A phenylalanine on an exposed strand is the landmark of this site on a DUF4440 domain-containing protein from Bacillaceae. To one side lies a helix rich in acidic residues and threonines, and to the other an arginine and a short loop of serines. The binder is a nanobody, numbered sequentially along its chain rather than by an antibody scheme. All structures and binding effects here are computed estimates that await experimental testing.

Target sequence: MEDLSVHLKELEETLLLKRKKDFEQLLADDFLEFGSSGRVFNKQDQLDTFDETGIHQRSWEYVMSDFHMEKLGEGVALVTFRVFDKHNNRHSLRSSIWKLNNGQWQMFFHQGTITNKSPEL

Starting nanobody: QVQLVETGGGSVQAGDSLTLSCAASERIDDFLVMGWYRQVPGKEREPVAALIIRDDSPNYADSVEGRFTISRDNAKNTMYLRMSSLKPEDTAVYYCAAFPLRRRRKRLRYWGQGTQVTVSS

Predicted starting complex, target first:
């Protein structure tokens, strides 16, 4: 509890495990995502994705780095980070807004931006 | 009704490359997931590759990992499957599939009619 940054990082890492049950728990009911397609996706769209691919996503293929958290207000935080998809050799920059709902932090908003720039060695 | 038309199938030798195309009657960005399945006579269709539209994330079955690449060209409303290092066990009818947003659809899934890929030893 003293380190909200550690807690939210752990929640983001949990979502990278790509398990439907974690999305059900950790996404706010009014969650929104701006997709790279230019469309808005809601919580149900995220949950439906697990049912439609037919291919088990591999959580061990994702590495988080550059995590930063900033409180925006009481019960509201912004996190930003990089995700490296080792399987597809692909980086993305992520931002999420988390809100405290009835004692539980839930993701309210997410946007990812795909980048072809790698960190320098 | 969404129409999907596969092209690019054919007969090739083991080790060759082949690219399949799936032309869609609607914009690719209007789907939740698009993907490729394949079917060998007497077996169920199995997933090969899927593209999660919201974040342009490709996913692959273990059997094609590292050899196949799914991609799209929005200007042509076309999804691709680039198949390299083909093996005789890749011989199948390949189907394009599209999964609309559930909140906006009459059907859960749309299929093309399939294109045959035959890989000789």
């Amino acid at each position: 509890m003293e380190d909200l940054s550690v807690h939210l990082k752990e929640l983001e890492e949990t979502l990278l495990l790509k398990r439907k049950k974690d999305f059900e728990q950790l996404l706010a009911d009014d969650f929104l995502e701006f997709g790279s397609s230019g469309r808005v996706f809601n919580k149900q769209d995220q949950l439906d994705t697990f049912d439609e691919t037919g291919i088990h996503q591999r959580s061990w293929e994702y590495v988080m780095s550059d995590f930063h958290m900033e409180k925006l207000g009481e019960g509201v935080a912004l996190v930003t980070f990089r995700v490296f998809d080792k399987h597809n050799n692909r980086h993305s920059l992520r931002s999420s807004i988390w809100k405290l709902n009835n004692g539980q932090w839930q993701m309210f908003f997410h946007q990812g931006t795909i980048t072809n720039k790698s960190p320098e060695l | 009704q969404v129409q999907l038309v596969e092209t690019g199938g054919g007969s090739v030798q083991a080790g060759d490359s082949l690219t399949l195309s799936c032309a869609a009657s609607e914009r690719i960005d209007d789907f939740l997931v698009m993907g490729w399945y394949r079917q060998v006579p007497g077996k169920e269709r199995e997933p090969v590759a899927a593209l999660i539209i919201r974040d342009d994330s490709p996913n692959y079955a273990d059997s094609v990992e590292g050899r196949f690449t799914i991609s799209r060209d929005n200007a042509k409303n076309t999804m691709y499957l680039r198949m390299s290092s083909l093996k005789p066990e890749d011989t199948a009818v390949y189907y394009c599939a599209a999964f609309p947003l559930r909140r906006r659809r009459k059907r859960l899934r749309y299929w093309g009619q399939g294109t045959q890929v035959t890989v000789s030893s």

Each trial makes a mutation in the reference, the best design so far, and is compared with it.

Trial 1 makes I52V in CDR2, and the design ranks about level with the reference. The isoleucine rests against T49 and T53 of the target helix, whereas valine, a carbon shorter, reaches only T49. The contact with T53 therefore seems to add little. Isoleucine stays.

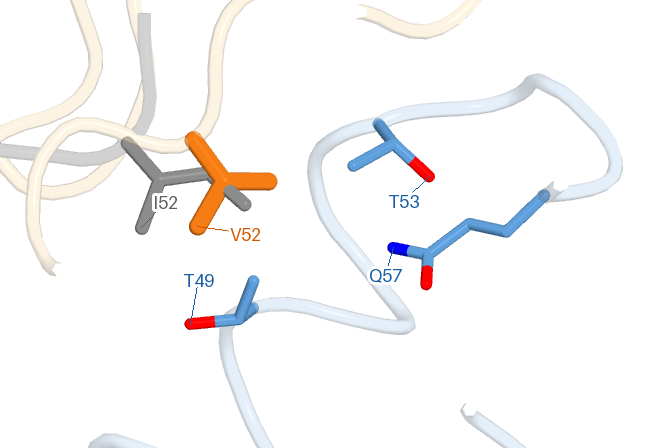
I52V near target T49, T53 and Q57, with the old side chain in gray, the new one in orange and target residues in blue. These views use one predicted model apiece and draw its polar contacts as dashes; a bond that most other predictions lack is treated as absent in the text.

Trial 2, L32F in CDR1, ranks far lower. The leucine lies against target F41, D45 and D48, where strand and helix meet. With phenylalanine, no reliable pose is predicted, so there are no new contacts to examine. A rigid ring may simply be too bulky for this space, and leucine is retained.

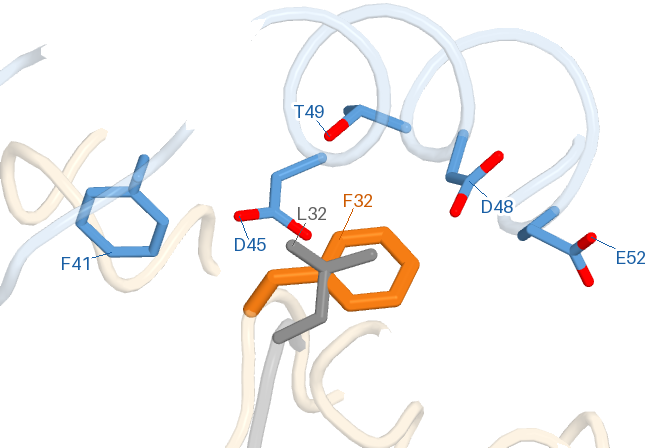
L32F among target F41, D45, D48, T49 and E52.

In trial 3, R109D in CDR3 leaves the ranking essentially unchanged. The arginine only grazes target E52, so there is little to lose, although aspartate does bring a like charge near that glutamate. Elsewhere, binder Y37 gains a hydrogen bond to the backbone of target T53, and binder R102 loses its salt bridge with target D48. These effects may offset one another. The mutation is not kept.

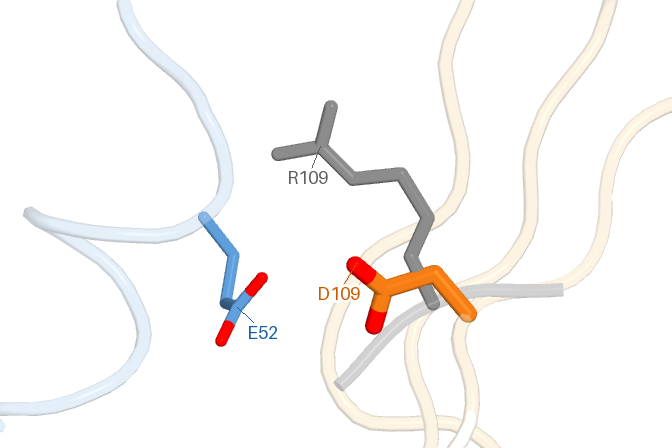
R109D beside target E52.

Trial 4 introduces K106P in CDR3 and ranks higher. Neither lysine nor proline makes lasting contact with the target, and the only other change is that binder L101 stops touching target D45. The contacts do not explain the gain, though proline restricts the backbone and might favor a useful loop shape. K106P enters the reference.

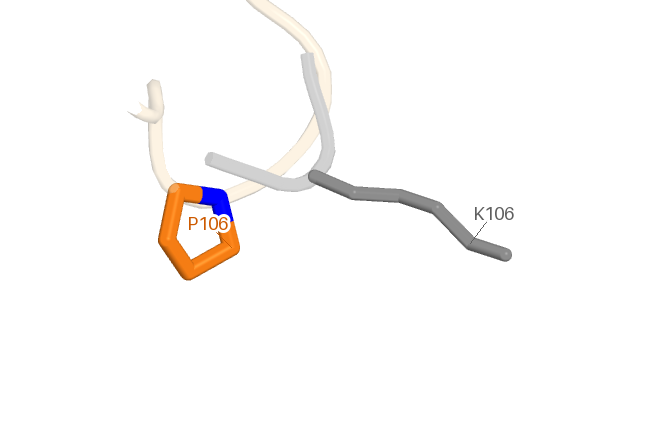
K106P, with no target residue near enough to be shown.

With R103G, also in CDR3, trial 5 ranks higher. The arginine forms a salt bridge with target D45, which glycine gives up, while binder R107 comes to lie against target D48. Glycine's flexibility may let the loop present its other arginines better to the acidic helix. A salt bridge in a model is thus not always worth preserving. The reference now carries K106P and R103G.

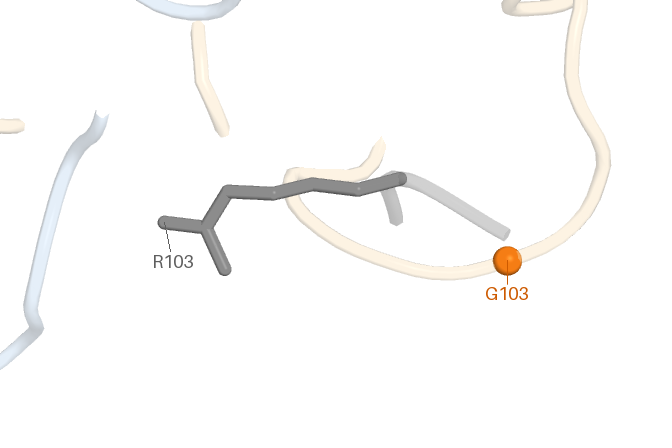
R103G, with no target residue within drawing range.

Trial 6 makes F99V in CDR3, and the design ranks higher. Both side chains lie against target E52. Binder V33 and I52 lose contact with target T53, and binder Y37 loses a hydrogen bond to the backbone of E52. These losses hardly account for a gain, but the smaller side chain may leave more room for the helix to settle. F99V joins the reference.

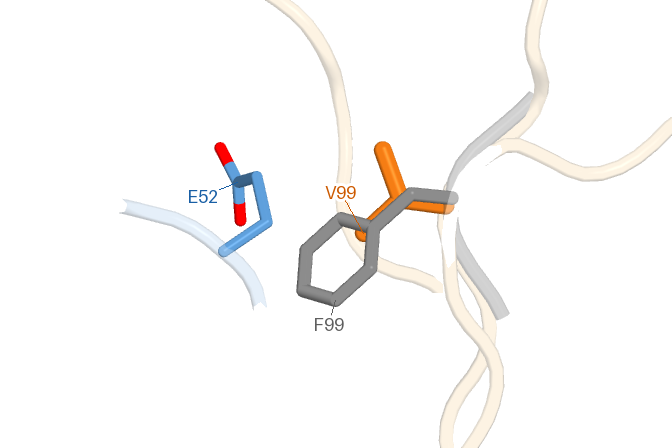
F99V beside target E52.

Trial 7, R109Q, ranks lower. In the present reference, this CDR3 arginine forms a salt bridge with target E52 and a hydrogen bond to its backbone. Glutamine, shorter and neutral, scarcely reaches that residue. Binder V33 and I52 regain target T53, while I52 loses target T49. The missing grip on E52 is the likeliest cost, and arginine stays.

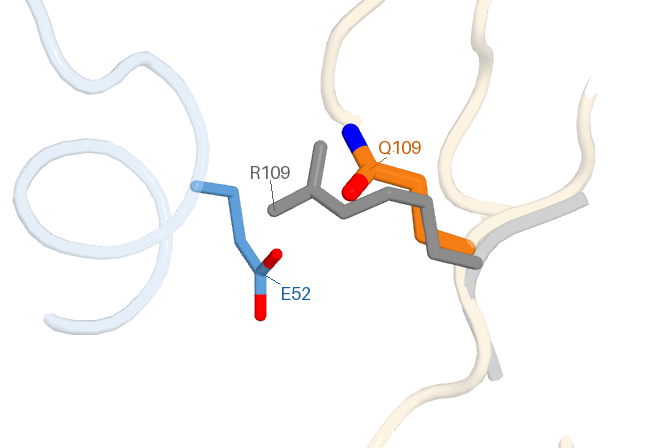
R109Q beside target E52.

In trial 8, R104S in CDR3 ranks about the same as the reference. Binder R104 sits near the like charge of target R39 in the starting design, but by now it has no persistent target contact, and serine makes none either. With no interaction at stake, an even result is reasonable. The reference is unchanged.

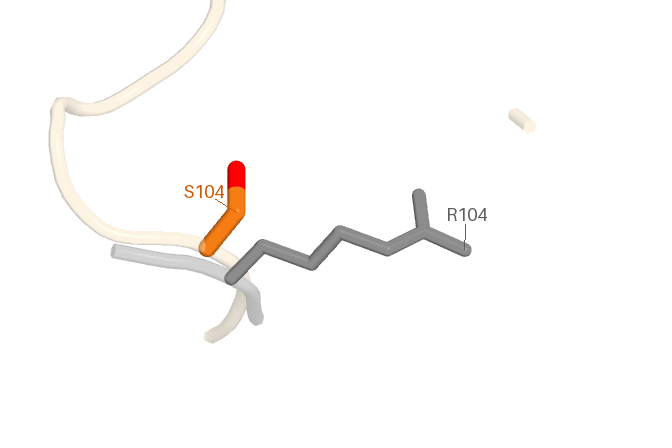
R104S, with no target residue close enough to appear.

Trial 9 reverses a CDR2 charge with R54E, and the ranking holds steady. The arginine lies against target E33, F41 and Q46, forms a salt bridge with E33 and hydrogen-bonds to Q46, although it is also near the positive target K18. Its backbone pairs with that of target S36 and S37. Glutamate instead rests on target G35 and F41, hydrogen-bonds to both serines and forms a salt bridge with target R39.

The neighbors adjust as well. Binder D30 loses its salt bridge with R39, binder D29 leaves target S37, and binder L32 leaves target D45. In return, the backbones of binder D29 and F31 bond to R39, and that of binder D55 to target N88. Because this patch offers both charges, one polar network can apparently replace another. Arginine is retained.

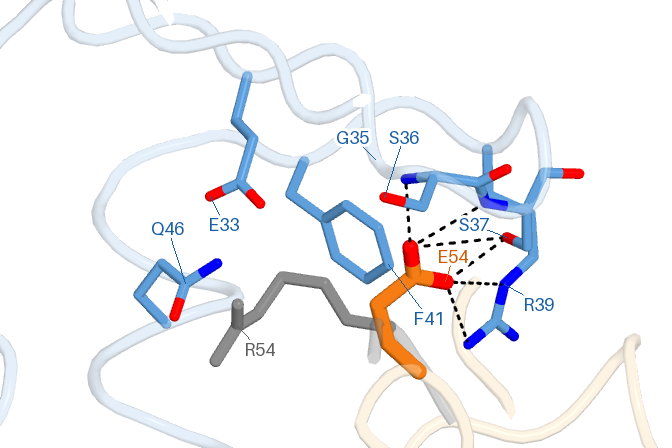
R54E among target E33, G35, S36, S37, R39, F41 and Q46.

Trial 10 places D29W in CDR1 and ranks lower. Tryptophan touches target S37 as aspartate does, but the backbone hydrogen bond between binder R54 and S37 disappears. The large ring finds no new partner and may disturb the fit against the serine loop. It is not adopted.

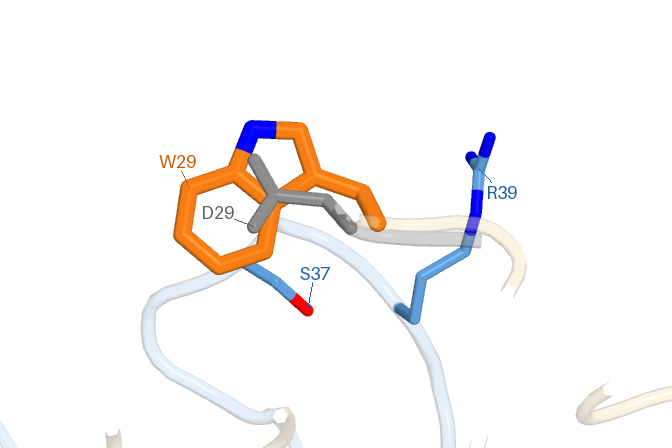
D29W near target S37 and R39.

D29H, in trial 11, ranks on a par with the reference. Histidine keeps the contact with target S37 and adds a hydrogen bond from its backbone to target R39. Taken with the tryptophan result, this suggests that size matters more at position 29 than negative charge. Aspartate remains.

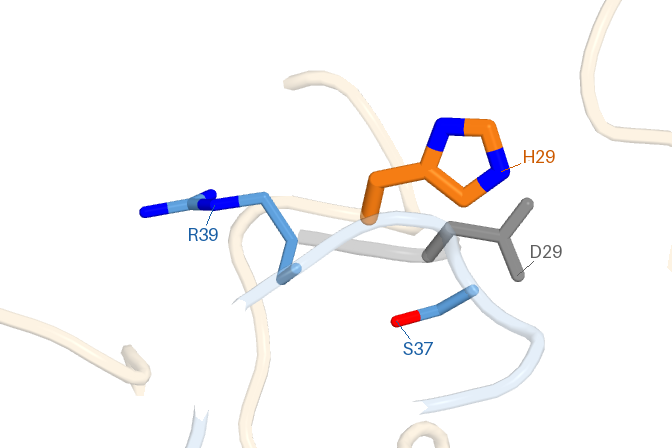
D29H near target S37 and R39.

Trial 12, V33Y in CDR1, ranks far lower. Valine sits against target T49 and E52, whereas tyrosine lies farther along the helix, on E52 and T53. Binder D55 gains a salt bridge with target K18, but binder L32 loses target F41, and binder R54 loses its backbone pairing with target S36 and S37. The larger residue probably levers neighboring parts of the interface apart. Valine stays.

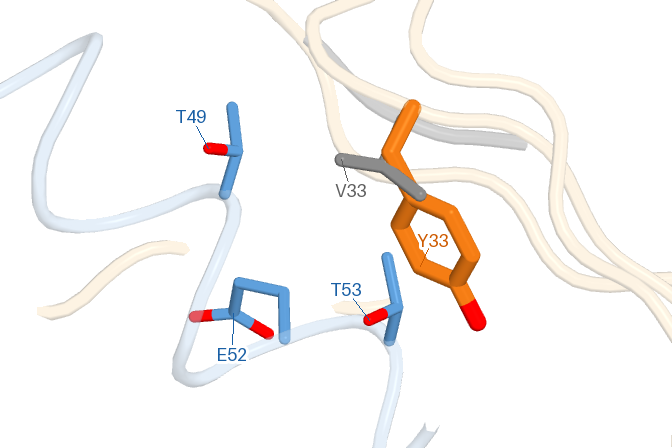
V33Y against target T49, E52 and T53.

Trial 13 makes R109D in the current reference, and the design ranks far lower. The salt bridge and backbone hydrogen bond to target E52 give way to a close approach of negative charges, and binder D29 loses target S37. The same mutation is neutral in trial 3, where the arginine hardly engages E52. Its cost evidently depends on the rest of the design, and repulsion would explain why aspartate fares worse here than glutamine. R109 is kept.

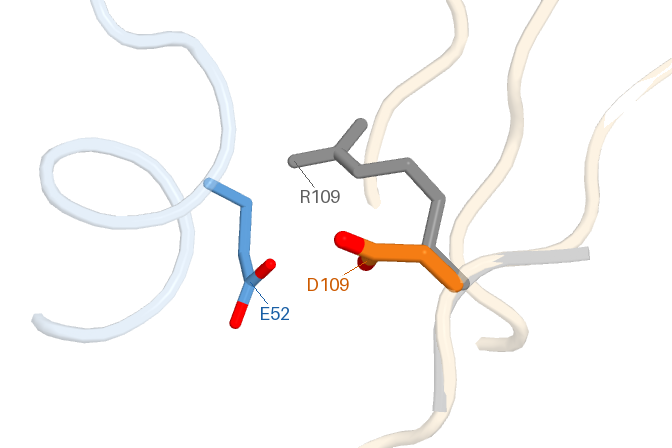
R109D next to target E52.

With L101P in CDR3, trial 14 ranks far lower. Leucine spans target R39, F41 and D45, while proline merely brushes R39 and D45 and misses F41. Binder R102 gains contact with target Q44 and a salt bridge with target D48. However, binder L32 loses D48, binder R107 loses its salt bridge with D45, and binder R54 loses its backbone bond to target S37. Reduced hydrophobic cover and a constrained backbone may both contribute. Leucine remains.

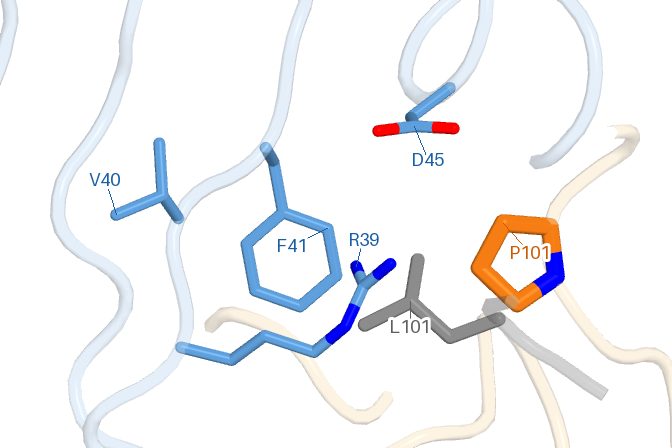
L101P near target R39, V40, F41 and D45.

Trial 15 introduces D55P in CDR2 and ranks far lower. The backbone of the aspartate hydrogen-bonds to target R90, and the proline variant cannot be placed on the target with confidence. The cause is therefore uncertain, though proline may distort the turn that carries binder R54 and D56. The mutation is discarded.

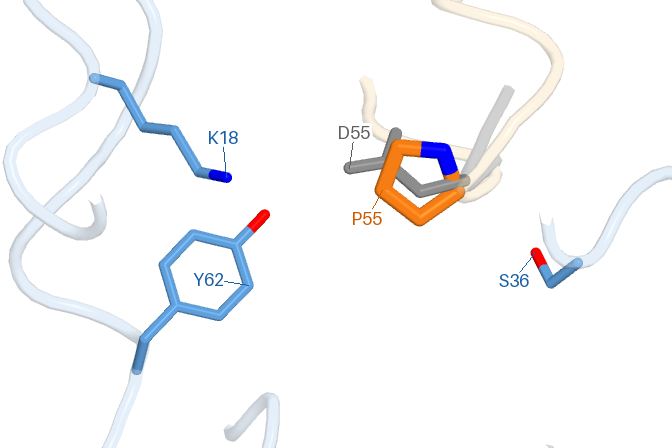
D55P with target K18, S36 and Y62.

The best design overall carries F99V, R103G and K106P, all in CDR3. It ranks far higher than the starting nanobody, and its interface is predicted with confidence.

Final nanobody: QVQLVETGGGSVQAGDSLTLSCAASERIDDFLVMGWYRQVPGKEREPVAALIIRDDSPNYADSVEGRFTISRDNAKNTMYLRMSSLKPEDTAVYYCAAVPLRGRRPRLRYWGQGTQVTVSS

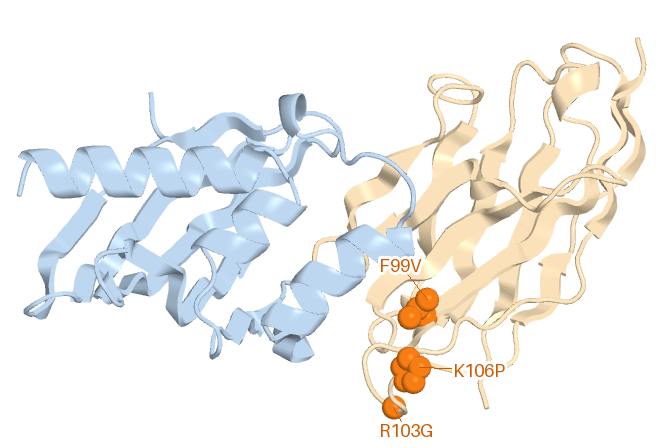
The whole final complex, with the target in pale blue, the binder in pale orange and the side chains that differ from the start as orange spheres.

Against this target, the predictions favor aliphatic side chains of modest size at the center of the interface. Binder L32 and L101 cover target F41, while binder V33, V99 and an isoleucine or valine at 52 fit against the helix around T49 and E52. The helix's acidic residues call for positive partners, especially binder R109 at target E52 once it is within reach. Binder R102, R105 and R107 also pair with target D45 in the model, though their individual worth is untested. At the serine loop, the predictions favor an intact hydrogen-bond network, which either arginine or glutamate at binder position 54 can supply.

The predictions disfavor aromatic residues at binder positions 32, 33 and 99, tryptophan at 29, loss of the positive charge at an engaged 109, and proline at the contact positions 55 and 101. They do favor glycine at 103 and proline at 106, which make no lasting contact with the target and probably serve by shaping CDR3.